The starting design is an antibody Fv that sits on a bacterial antibiotic biosynthesis monooxygenase mainly through its light chain.

Target sequence: MNAHKVIIAGWFTVDPSKRDEVVKAHEDLVKRARQTPGCLDLAITADPVDPARINNFEFWQSEEDLQSFRAVANPPKQITPMLRVEMLKHEIDKSGPPF

Starting design: VH: EVQLVESGGGLVQPGGSLRLSCAASGFTFSNYGMNWVRQAPGKGLEWVGEILTYRGKETTHYAESVKGRFTISRDDSKNSLYLQMNSLKTEDTAVYYCARGLEPTDDGISYSGGMDPWGQGTTVTVSS VL: DIVMTQTPLSLSVTPGQPASISCKSSQSLWFGLLFDALNWVLQKPGQSPQRLIYEASFRASGVPDRFSGSGSGTDFTLKISRVEAEDVGVYYCMQTRELPTFGQGTKLEIK

The predicted pose of the binder on its target:
């Protein structure tokens, strides 16, 4: 059986005065992830409504690809602590056109 | 002030059962994941299990050493966490702590989080 | 399971001198590409454990600035710049990337 595709989706909040700095600090990580063969997409972005919120979306071909990238991710130094975190892994049964 | 107070410890024979309680106050208990951690005499800390809530659903996880014998539950209306311990063994002898997990979100907690604060502990002795 | 390995298991330190404790994890503790899910906990003699450091490097409320955490991924360090008598106890690292696990503990004593 083929392994399920995996989405890691959620958000976290930080001190709103630091939010954009945190997002910018992840630019290199996002760029490297998108160039990784098992990464179907990845975004770490500022929320347009809540000035403290950062949205996380990762789409991986398999759990194995997700774990392989995390082993070599070389993430940025953390600037400020997380205030709230909600993050879930979704195993994808089916993917197709949205309409 | 955030407080956690464990109770229900005592002396029990191998194969016996015991139920521990943890009374919580000073925070909105229903939104937090909760942990049980134990410490055998002269030994380090060992995580026992957790109970998390996410969108109104409870999920429990256990250390392999207690899986199948221990059950974690909670009663949000009483701000209380419970540990039902069955088929007790001498190696279950320890001080048992409850500890609060990650700060709340509107939708509950999907991440185990840290442990702060910890209760004072209650002692369980399993001896023949 | 993520195995947490602390070194040394015991320290004896002259007051005013620095101390350093290493914690290594069997897997990366990076959570969601956002933070390291590594905590430091202190248990003073006769007391319940208390949080010192969370997310590898942030001090919990009330923790003196002589305590600092550093590291990322699998290698983490707790440093005390100038040890005081009140710092005696057992220090544990604990990961919360998945089901929590603790290091063996490092007992800090004053000599």
């Amino acid at each position: 059986m083929n392994a399920h595709k995996v989405i890691i989706a959620g958000w976290f909040t930080v001190d709103p005065s630091k939010r954009d700095e945190v997002v910018k600090a992840h630019e290199d990580l996002v760029k490297r992830a998108r160039q990784t063969p098992g990464c179907l997409d990845l975004a770490i972005t500022a929320d347009p409504v809540d000035p403290a919120r950062i949205n996380n979306f990762e789409f991986w071909q398999s759990e194995e690809d997700l774990q392989s990238f995390r082993a070599v991710a070389n993430p940025p130094k953390q600037i400020t602590p997380m205030l709230r975190v909600e993050m879930l892994k979704h195993e994808i049964d089916k993917s197709g056109p949205p309409f | 002030e955030v407080q956690l107070v464990e109770s229900g410890g005592g002396l029990v024979q191998p194969g016996g059962s015991l139920r521990l309680s943890c009374a919580a106050s000073g925070f909105t208990f229903s939104n937090y994941g909760m942990n049980w951690v134990r410490q055998a005499p002269g030994k380090g800390l060992e995580w026992v299990g957790e109970i998390l809530t996410y969108r109104g659903k409870e999920t429990t996880h256990y250390a392999e050493s207690v899986k199948g014998r221990f059950t974690i539950s909670r009663d949000d209306s009483k701000n209380s966490l419970y540990l039902q311990m069955n088929s007790l063994k001498t190696e279950d002898t320890a001080v048992y702590y409850c500890a609060r997990g990650l700060e709340p979100t509107d939708d509950g907690i999907s991440y185990s989080g840290g442990m702060d604060p910890w209760g004072q502990g209650t002692t369980v002795t399993v001896s023949s | 399971d993520i195995v947490m390995t602390q070194t040394p298991l015991s320290l004896s330190v002259t007051p005013g001198q620095p101390a350093s404790i290493s914690c290594k994890s069997s897997q990366s503790l990076w959570f969601g590409l956002l933070f390291d899910a590594l905590n430091w906990v202190l248990q003073k003699p006769g007391q319940s454990p208390q949080r010192l450091i969370y997310e590898a490097s942030f001090r919990a409320s009330g923790v003196p600035d002589r305590f600092s955490g550093s590291g990322s991924g699998t290698d983490f360090t707790l440093k005390i710049s100038r040890v005081e008598a009140e710092d005696v106890g057992v220090y544990y690292c604990m990961q919360t990337r998945e089901l929590p696990t603790f290091g063996q503990g490092t007992k800090l004593e004053i000599k």

Structures and effects on binding alike are computational judgments about a modelled interface, not measurements. Numbering runs sequentially along each chain; binder residues carry VH or VL, and unprefixed residues are the target's.

From CDR-L1, VL Leu33 lies against the helical residues Leu29, Phe69 and Arg70, with a backbone hydrogen bond to His26. Around it, VL Trp30 meets Pro75, VL Leu34 meets Phe12 and VL Phe35 meets Met82. In CDR-L2, VL Phe58 covers the loop from Gln78 to Pro81, while VL Glu55 hydrogen bonds to Gln78 and the Met82 backbone. Framework VL Tyr54 also rests on Pro81. The heavy chain gathers around Glu86, offering a hydrogen bond from VH Tyr54, a salt bridge from VH Arg55 and a nearby like charge from VH Asp107. Each variant is built on the best design so far, the incumbent, and compared with it.

The first variant combines VL W30R and VL L33F, and comes out far ahead in the prediction. VL Arg30 keeps the contact with Pro75. VL Phe33 retains everything the leucine had and also reaches Leu42, Glu58, Ala73 and Pro75. Better filling of a largely nonpolar pocket is the likely reason, though the substitutions are not tested separately. Both are carried forward.

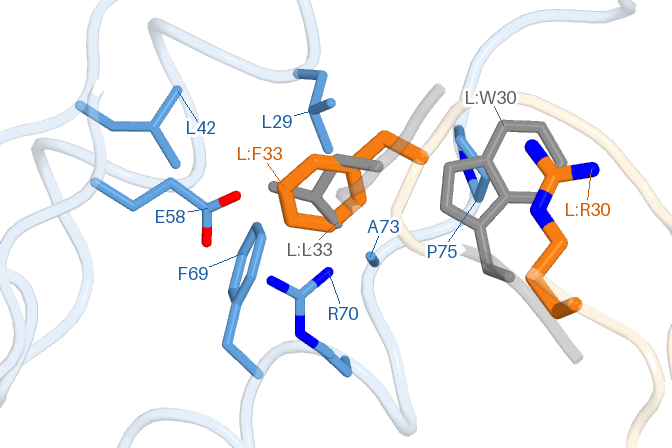
VL L33F and VL W30R, old side chains gray and new ones orange, with target residues including Leu29, Phe69, Arg70 and Pro75 in blue. The close-ups each come from a single predicted structure, whose polar contacts are dashed; the discussion ignores those that don't recur across predictions.

VL F31K, in the same loop, is predicted to impair binding. The phenylalanine rests on Val85, whereas lysine finds no lasting partner. VL Phe33 also loses His26 and Pro75, and VL Leu34 loses Met82, suggesting that the ring helps seat its neighbours.

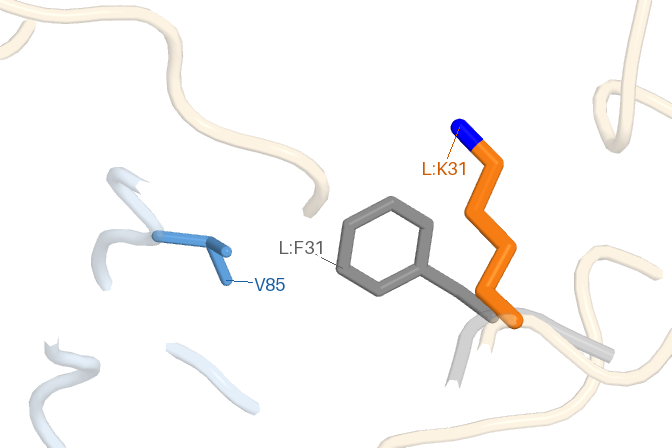
VL F31K beside Val85.

VL R30Y leaves the prediction essentially unchanged. Tyrosine keeps Pro75 and adds packing and a backbone hydrogen bond with Arg70, while VL Ser28 bonds to Arg70 and VL Leu34 reaches Ile44. The extra contacts bring no evident advantage, and VL Arg30 stays.

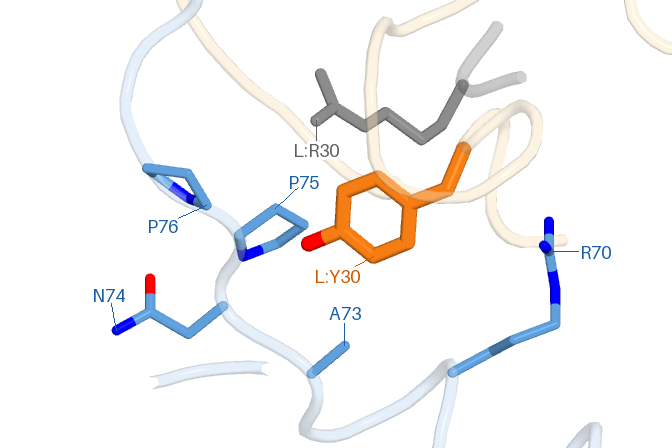
VL R30Y with Arg70 and the stretch from Ala73 to Pro76.

VL F33W comes out level with the incumbent. The indole occupies much the same pocket and donates a hydrogen bond to Glu58, but the His26 bond and Pro75 contact go, as does the contact of VL Leu34 with Met82. The pocket appears to accept either aromatic ring, and phenylalanine is retained.

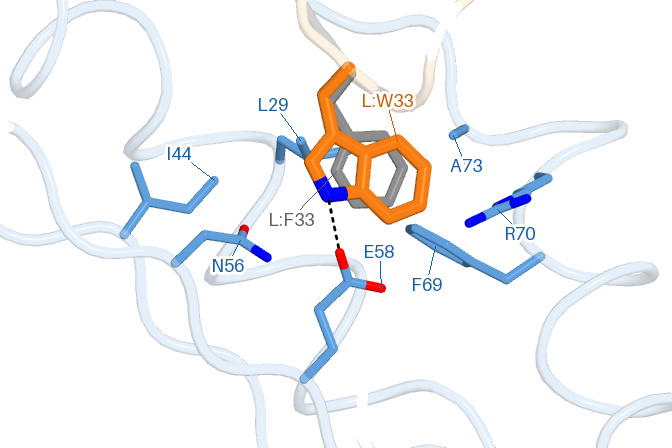
VL F33W among Leu29, Glu58, Phe69 and Arg70.

Pairing VL L34Y with VL F58N brings a large predicted loss. VL Leu34 touches Phe12, Met82 and Val85; tyrosine gives up Val85, extends to His26 and Ile44, and hydrogen bonds to Asn56. VL Asn58 bonds to Gln78 but abandons the ring's packing along that loop. VL Phe33 also loses His26 and Pro75, and VL Glu55 loses Pro81. Either substitution could be responsible, and the new hydrogen bonds evidently do not compensate.

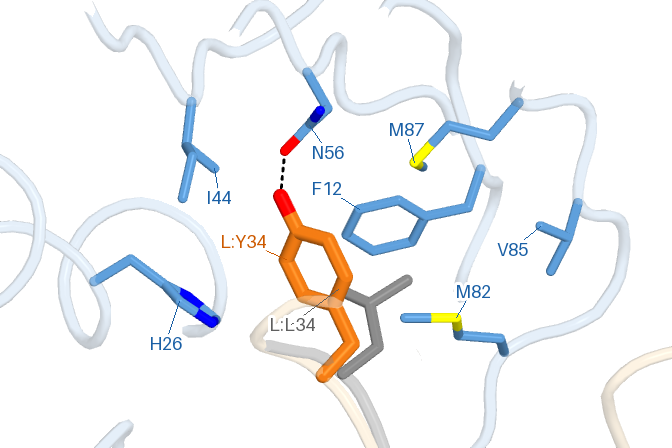
VL L34Y with Phe12, His26, Ile44, Asn56 and Met82.

VL L34I makes no appreciable difference to the prediction. Isoleucine holds Phe12 and Met82 without Val85, VL Phe33 slips off Pro75, and VL Arg97 comes near the similarly charged Arg70. An aliphatic side chain of the same size seems adequate here, but the leucine stays.

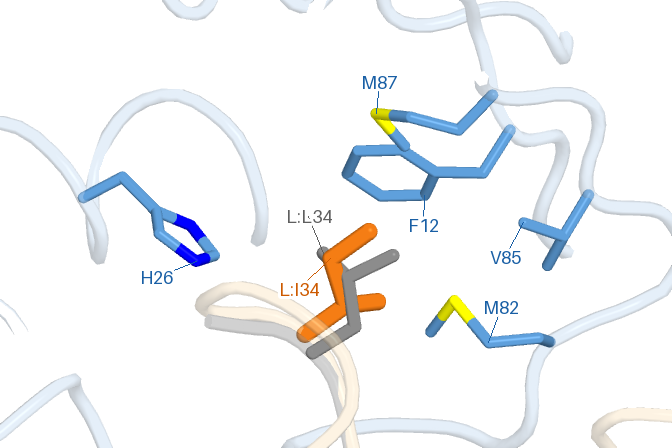
VL L34I near Phe12, Met82 and Val85.

With VL F33N and VL L34M together, the design falls far behind in the prediction. Asparagine preserves the backbone bond to His26, but of the ring's packing partners only Leu29 remains. Methionine keeps Phe12 and trades Met82 and Val85 for His26 and Ile44. Leaving a small polar group in the nonpolar pocket is a plausible cause, although the methionine may contribute.

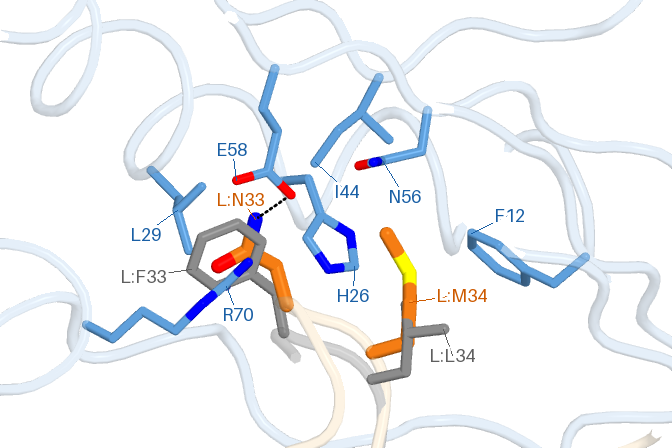
VL F33N and VL L34M with Phe12, His26, Leu29 and Ile44.

VL L34S gives a predicted loss. Serine still touches Met82 but no longer reaches Phe12 or Val85, and VL Phe33 loses His26 and Pro75. A new salt bridge from VH Glu103 to Arg84 does not rescue it. Since isoleucine sheds Val85 harmlessly, nonpolar bulk against Phe12 looks the more important feature.

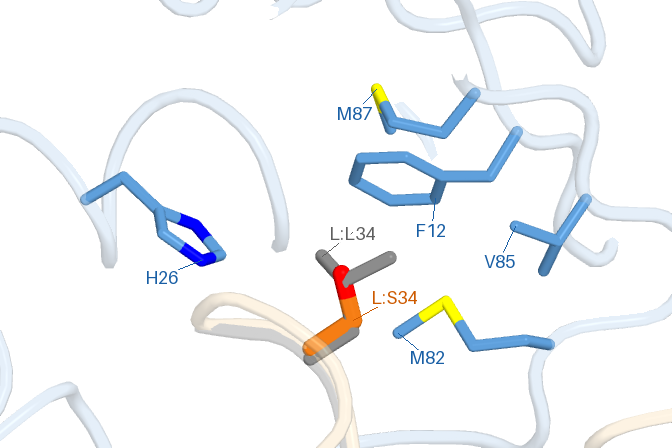
VL L34S near Phe12, Met82 and Val85.

VH D106Y, in CDR-H3, combined with VL F58E is predicted to impair binding severely. The tyrosine finds Leu88, where the aspartate had no stable contact. Glutamate keeps Gln78 and Pro81 but lets go of Ile79 and Thr80. Both variants that remove VL Phe58 fare badly, which suggests this loop prefers a flat aromatic face, though each carries a second substitution.

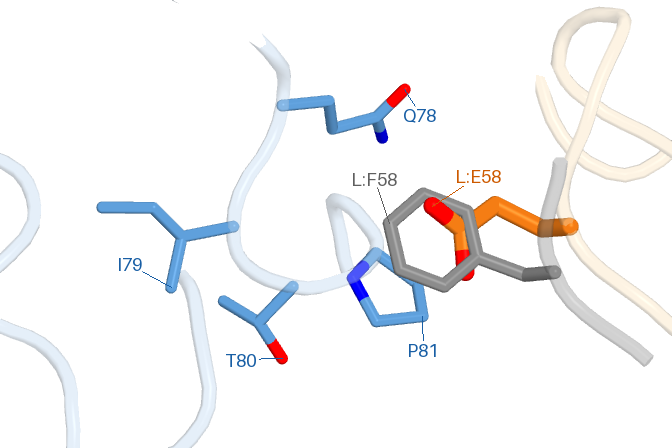
VL F58E along Gln78, Ile79, Thr80 and Pro81.

In CDR-L1, VL F35Y plus VL D36G produces a large predicted loss. The ring leaves Met82 for the stretch from Pro75 to Gln78, hydrogen bonding to the backbone of Pro75 and Pro76. Glycine, like the aspartate before it, only grazes the target, and VL Phe33 loses His26 and Pro75. The hydroxyl may draw the ring out of place, or glycine may loosen the binder's loop; the pair cannot distinguish these.

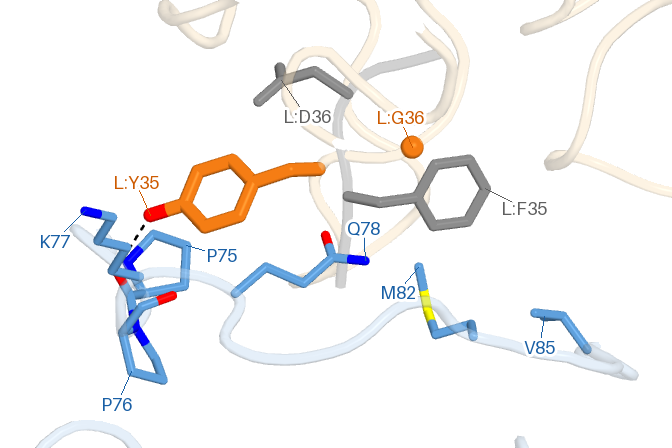
VL F35Y and VL D36G with Pro75 through Gln78, Met82 and Val85.

VL R97L, in CDR-L3, is predicted to improve binding and joins the incumbent. Neither side chain makes lasting contact with the target, and the only other change is that VL Phe33 loses Pro75, so the contacts do not explain the gain. Removing a positive charge that can approach Arg70 might help, but that is conjecture.

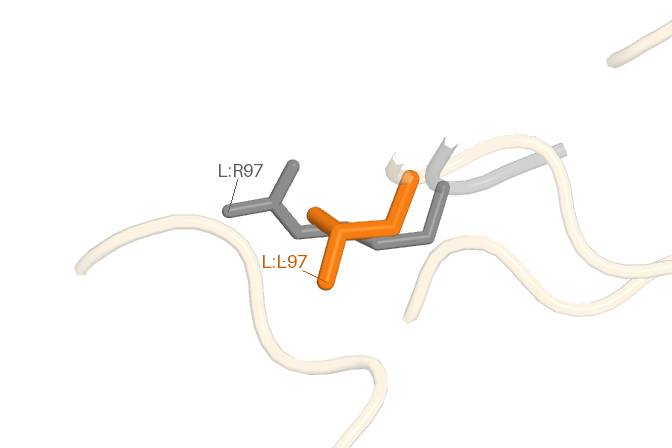
VL R97L, with no target residue close enough to draw.

VH D107E ties with the new incumbent in the prediction. The aspartate in CDR-H3 brushes Glu86 and Leu88, and glutamate brushes only Glu86. Lengthening a peripheral side chain while keeping its charge apparently matters little, and the substitution is dropped.

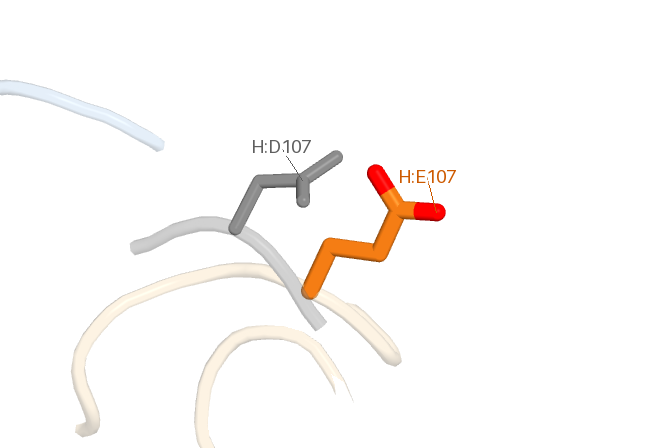
VH D107E, with the old binder laid onto the new pose and no target residue near enough to show.

VH S112N, also in CDR-H3, yields neither a predicted gain nor a loss. One small polar residue replaces another, and neither engages the target consistently. The serine remains.

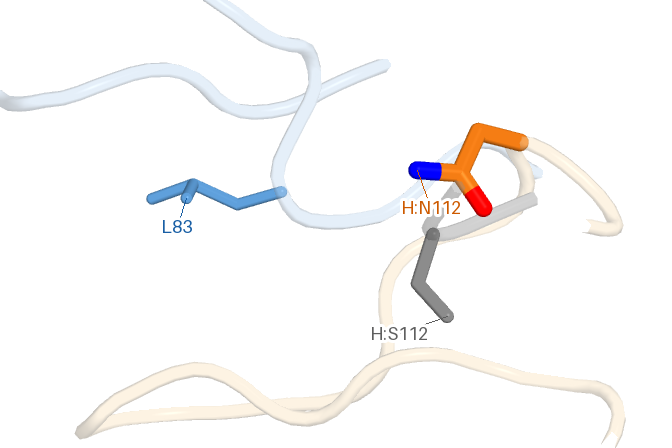
VH S112N near Leu83.

For VH D106P, the prediction is about the same. Unlike the aspartate, proline settles against Glu86 and Leu88, and VH Glu103 forms a salt bridge with Arg84. Added contact along this strand seems to buy little, and the incumbent stands.

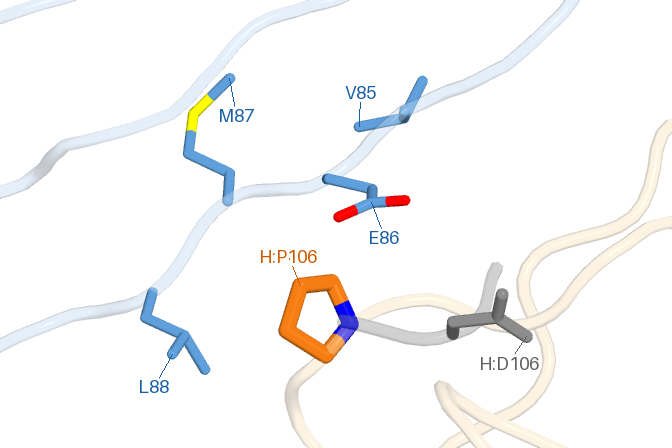
VH D106P beside Val85 through Leu88, with the old binder laid onto the new pose.

VL G32Y together with VL E55Y comes out far behind in the prediction. Where glycine only skims Arg70, VL Tyr32 presses on Ile8, Glu58 and Arg70 and hydrogen bonds to Glu58. VL Phe33 regains Pro75 but loses His26, Glu58 and Arg70, as though the adjacent rings compete for room. VL Tyr55 keeps the glutamate's contacts with Pro81 and Met82 but lacks its bond to Gln78. Either change could account for the result.

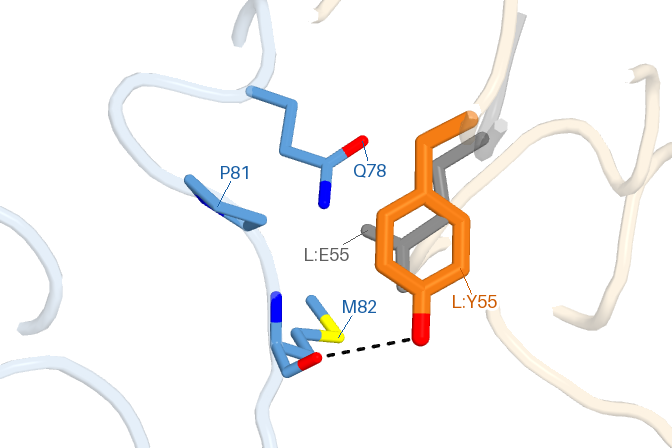
VL E55Y with Gln78, Pro81 and Met82.

Combining VH Y111T and VL E55D leads to a predicted loss. Threonine gives up the contact that the CDR-H3 tyrosine makes with Val85. Aspartate, a methylene shorter than glutamate, loses the packing and the hydrogen bonds to Gln78 and Met82. VH Ser112 picks up the Met82 backbone, but VL Leu34 and VL Phe35 both leave that residue. Insufficient reach is a reasonable reading at either site.

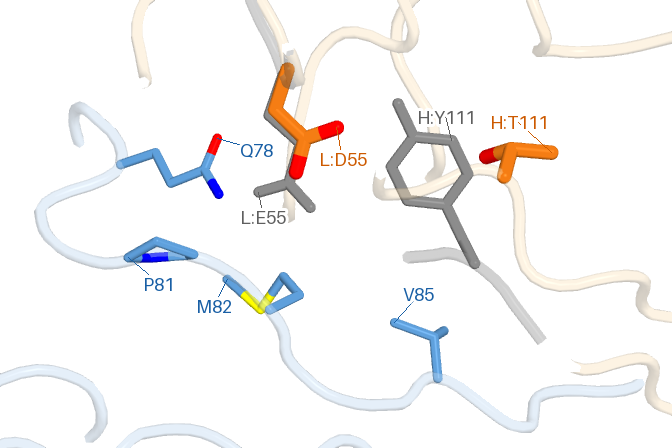
VL E55D and VH Y111T with Gln78, Pro81, Met82 and Val85.

The best design overall carries VL W30R, VL L33F and VL R97L. It comes out far ahead of the start in the prediction, with a confidently modelled interface.

Final design: VH: EVQLVESGGGLVQPGGSLRLSCAASGFTFSNYGMNWVRQAPGKGLEWVGEILTYRGKETTHYAESVKGRFTISRDDSKNSLYLQMNSLKTEDTAVYYCARGLEPTDDGISYSGGMDPWGQGTTVTVSS VL: DIVMTQTPLSLSVTPGQPASISCKSSQSLRFGFLFDALNWVLQKPGQSPQRLIYEASFRASGVPDRFSGSGSGTDFTLKISRVEAEDVGVYYCMQTLELPTFGQGTKLEIK

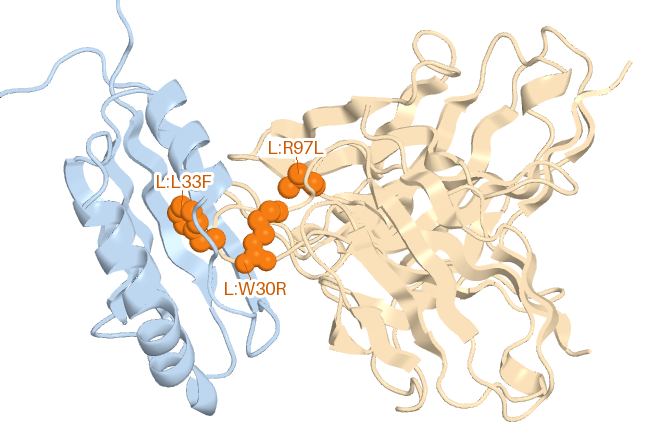
The whole final complex, target pale blue and binder pale orange, with the side chains that differ from the start as orange spheres.

Against this target, the predictions favor a largely nonpolar light-chain surface. At its centre is an aromatic at VL 33, phenylalanine or tryptophan, in the pocket lined by Leu29, Leu42, Phe69 and Arg70. Beside it they favor leucine or isoleucine at VL 34 against Phe12, and phenylalanine at VL 31 against Val85. On the weaker evidence of paired substitutions, they also favor keeping VL Phe35 on Met82, VL Phe58 across Gln78 to Pro81, and VL Glu55 bridging Gln78 and the Met82 backbone. Leucine is preferred to arginine at VL 97, while VL 30 and the peripheral VH 106, 107 and 112 allow some variation.

The changes to avoid are polar or charged replacements for the nonpolar anchors and, more tentatively, tyrosines crowded in at VL 32, 34 or 35. New hydrogen bonds or salt bridges are no assurance of better predicted binding, particularly when they come at the expense of that packing.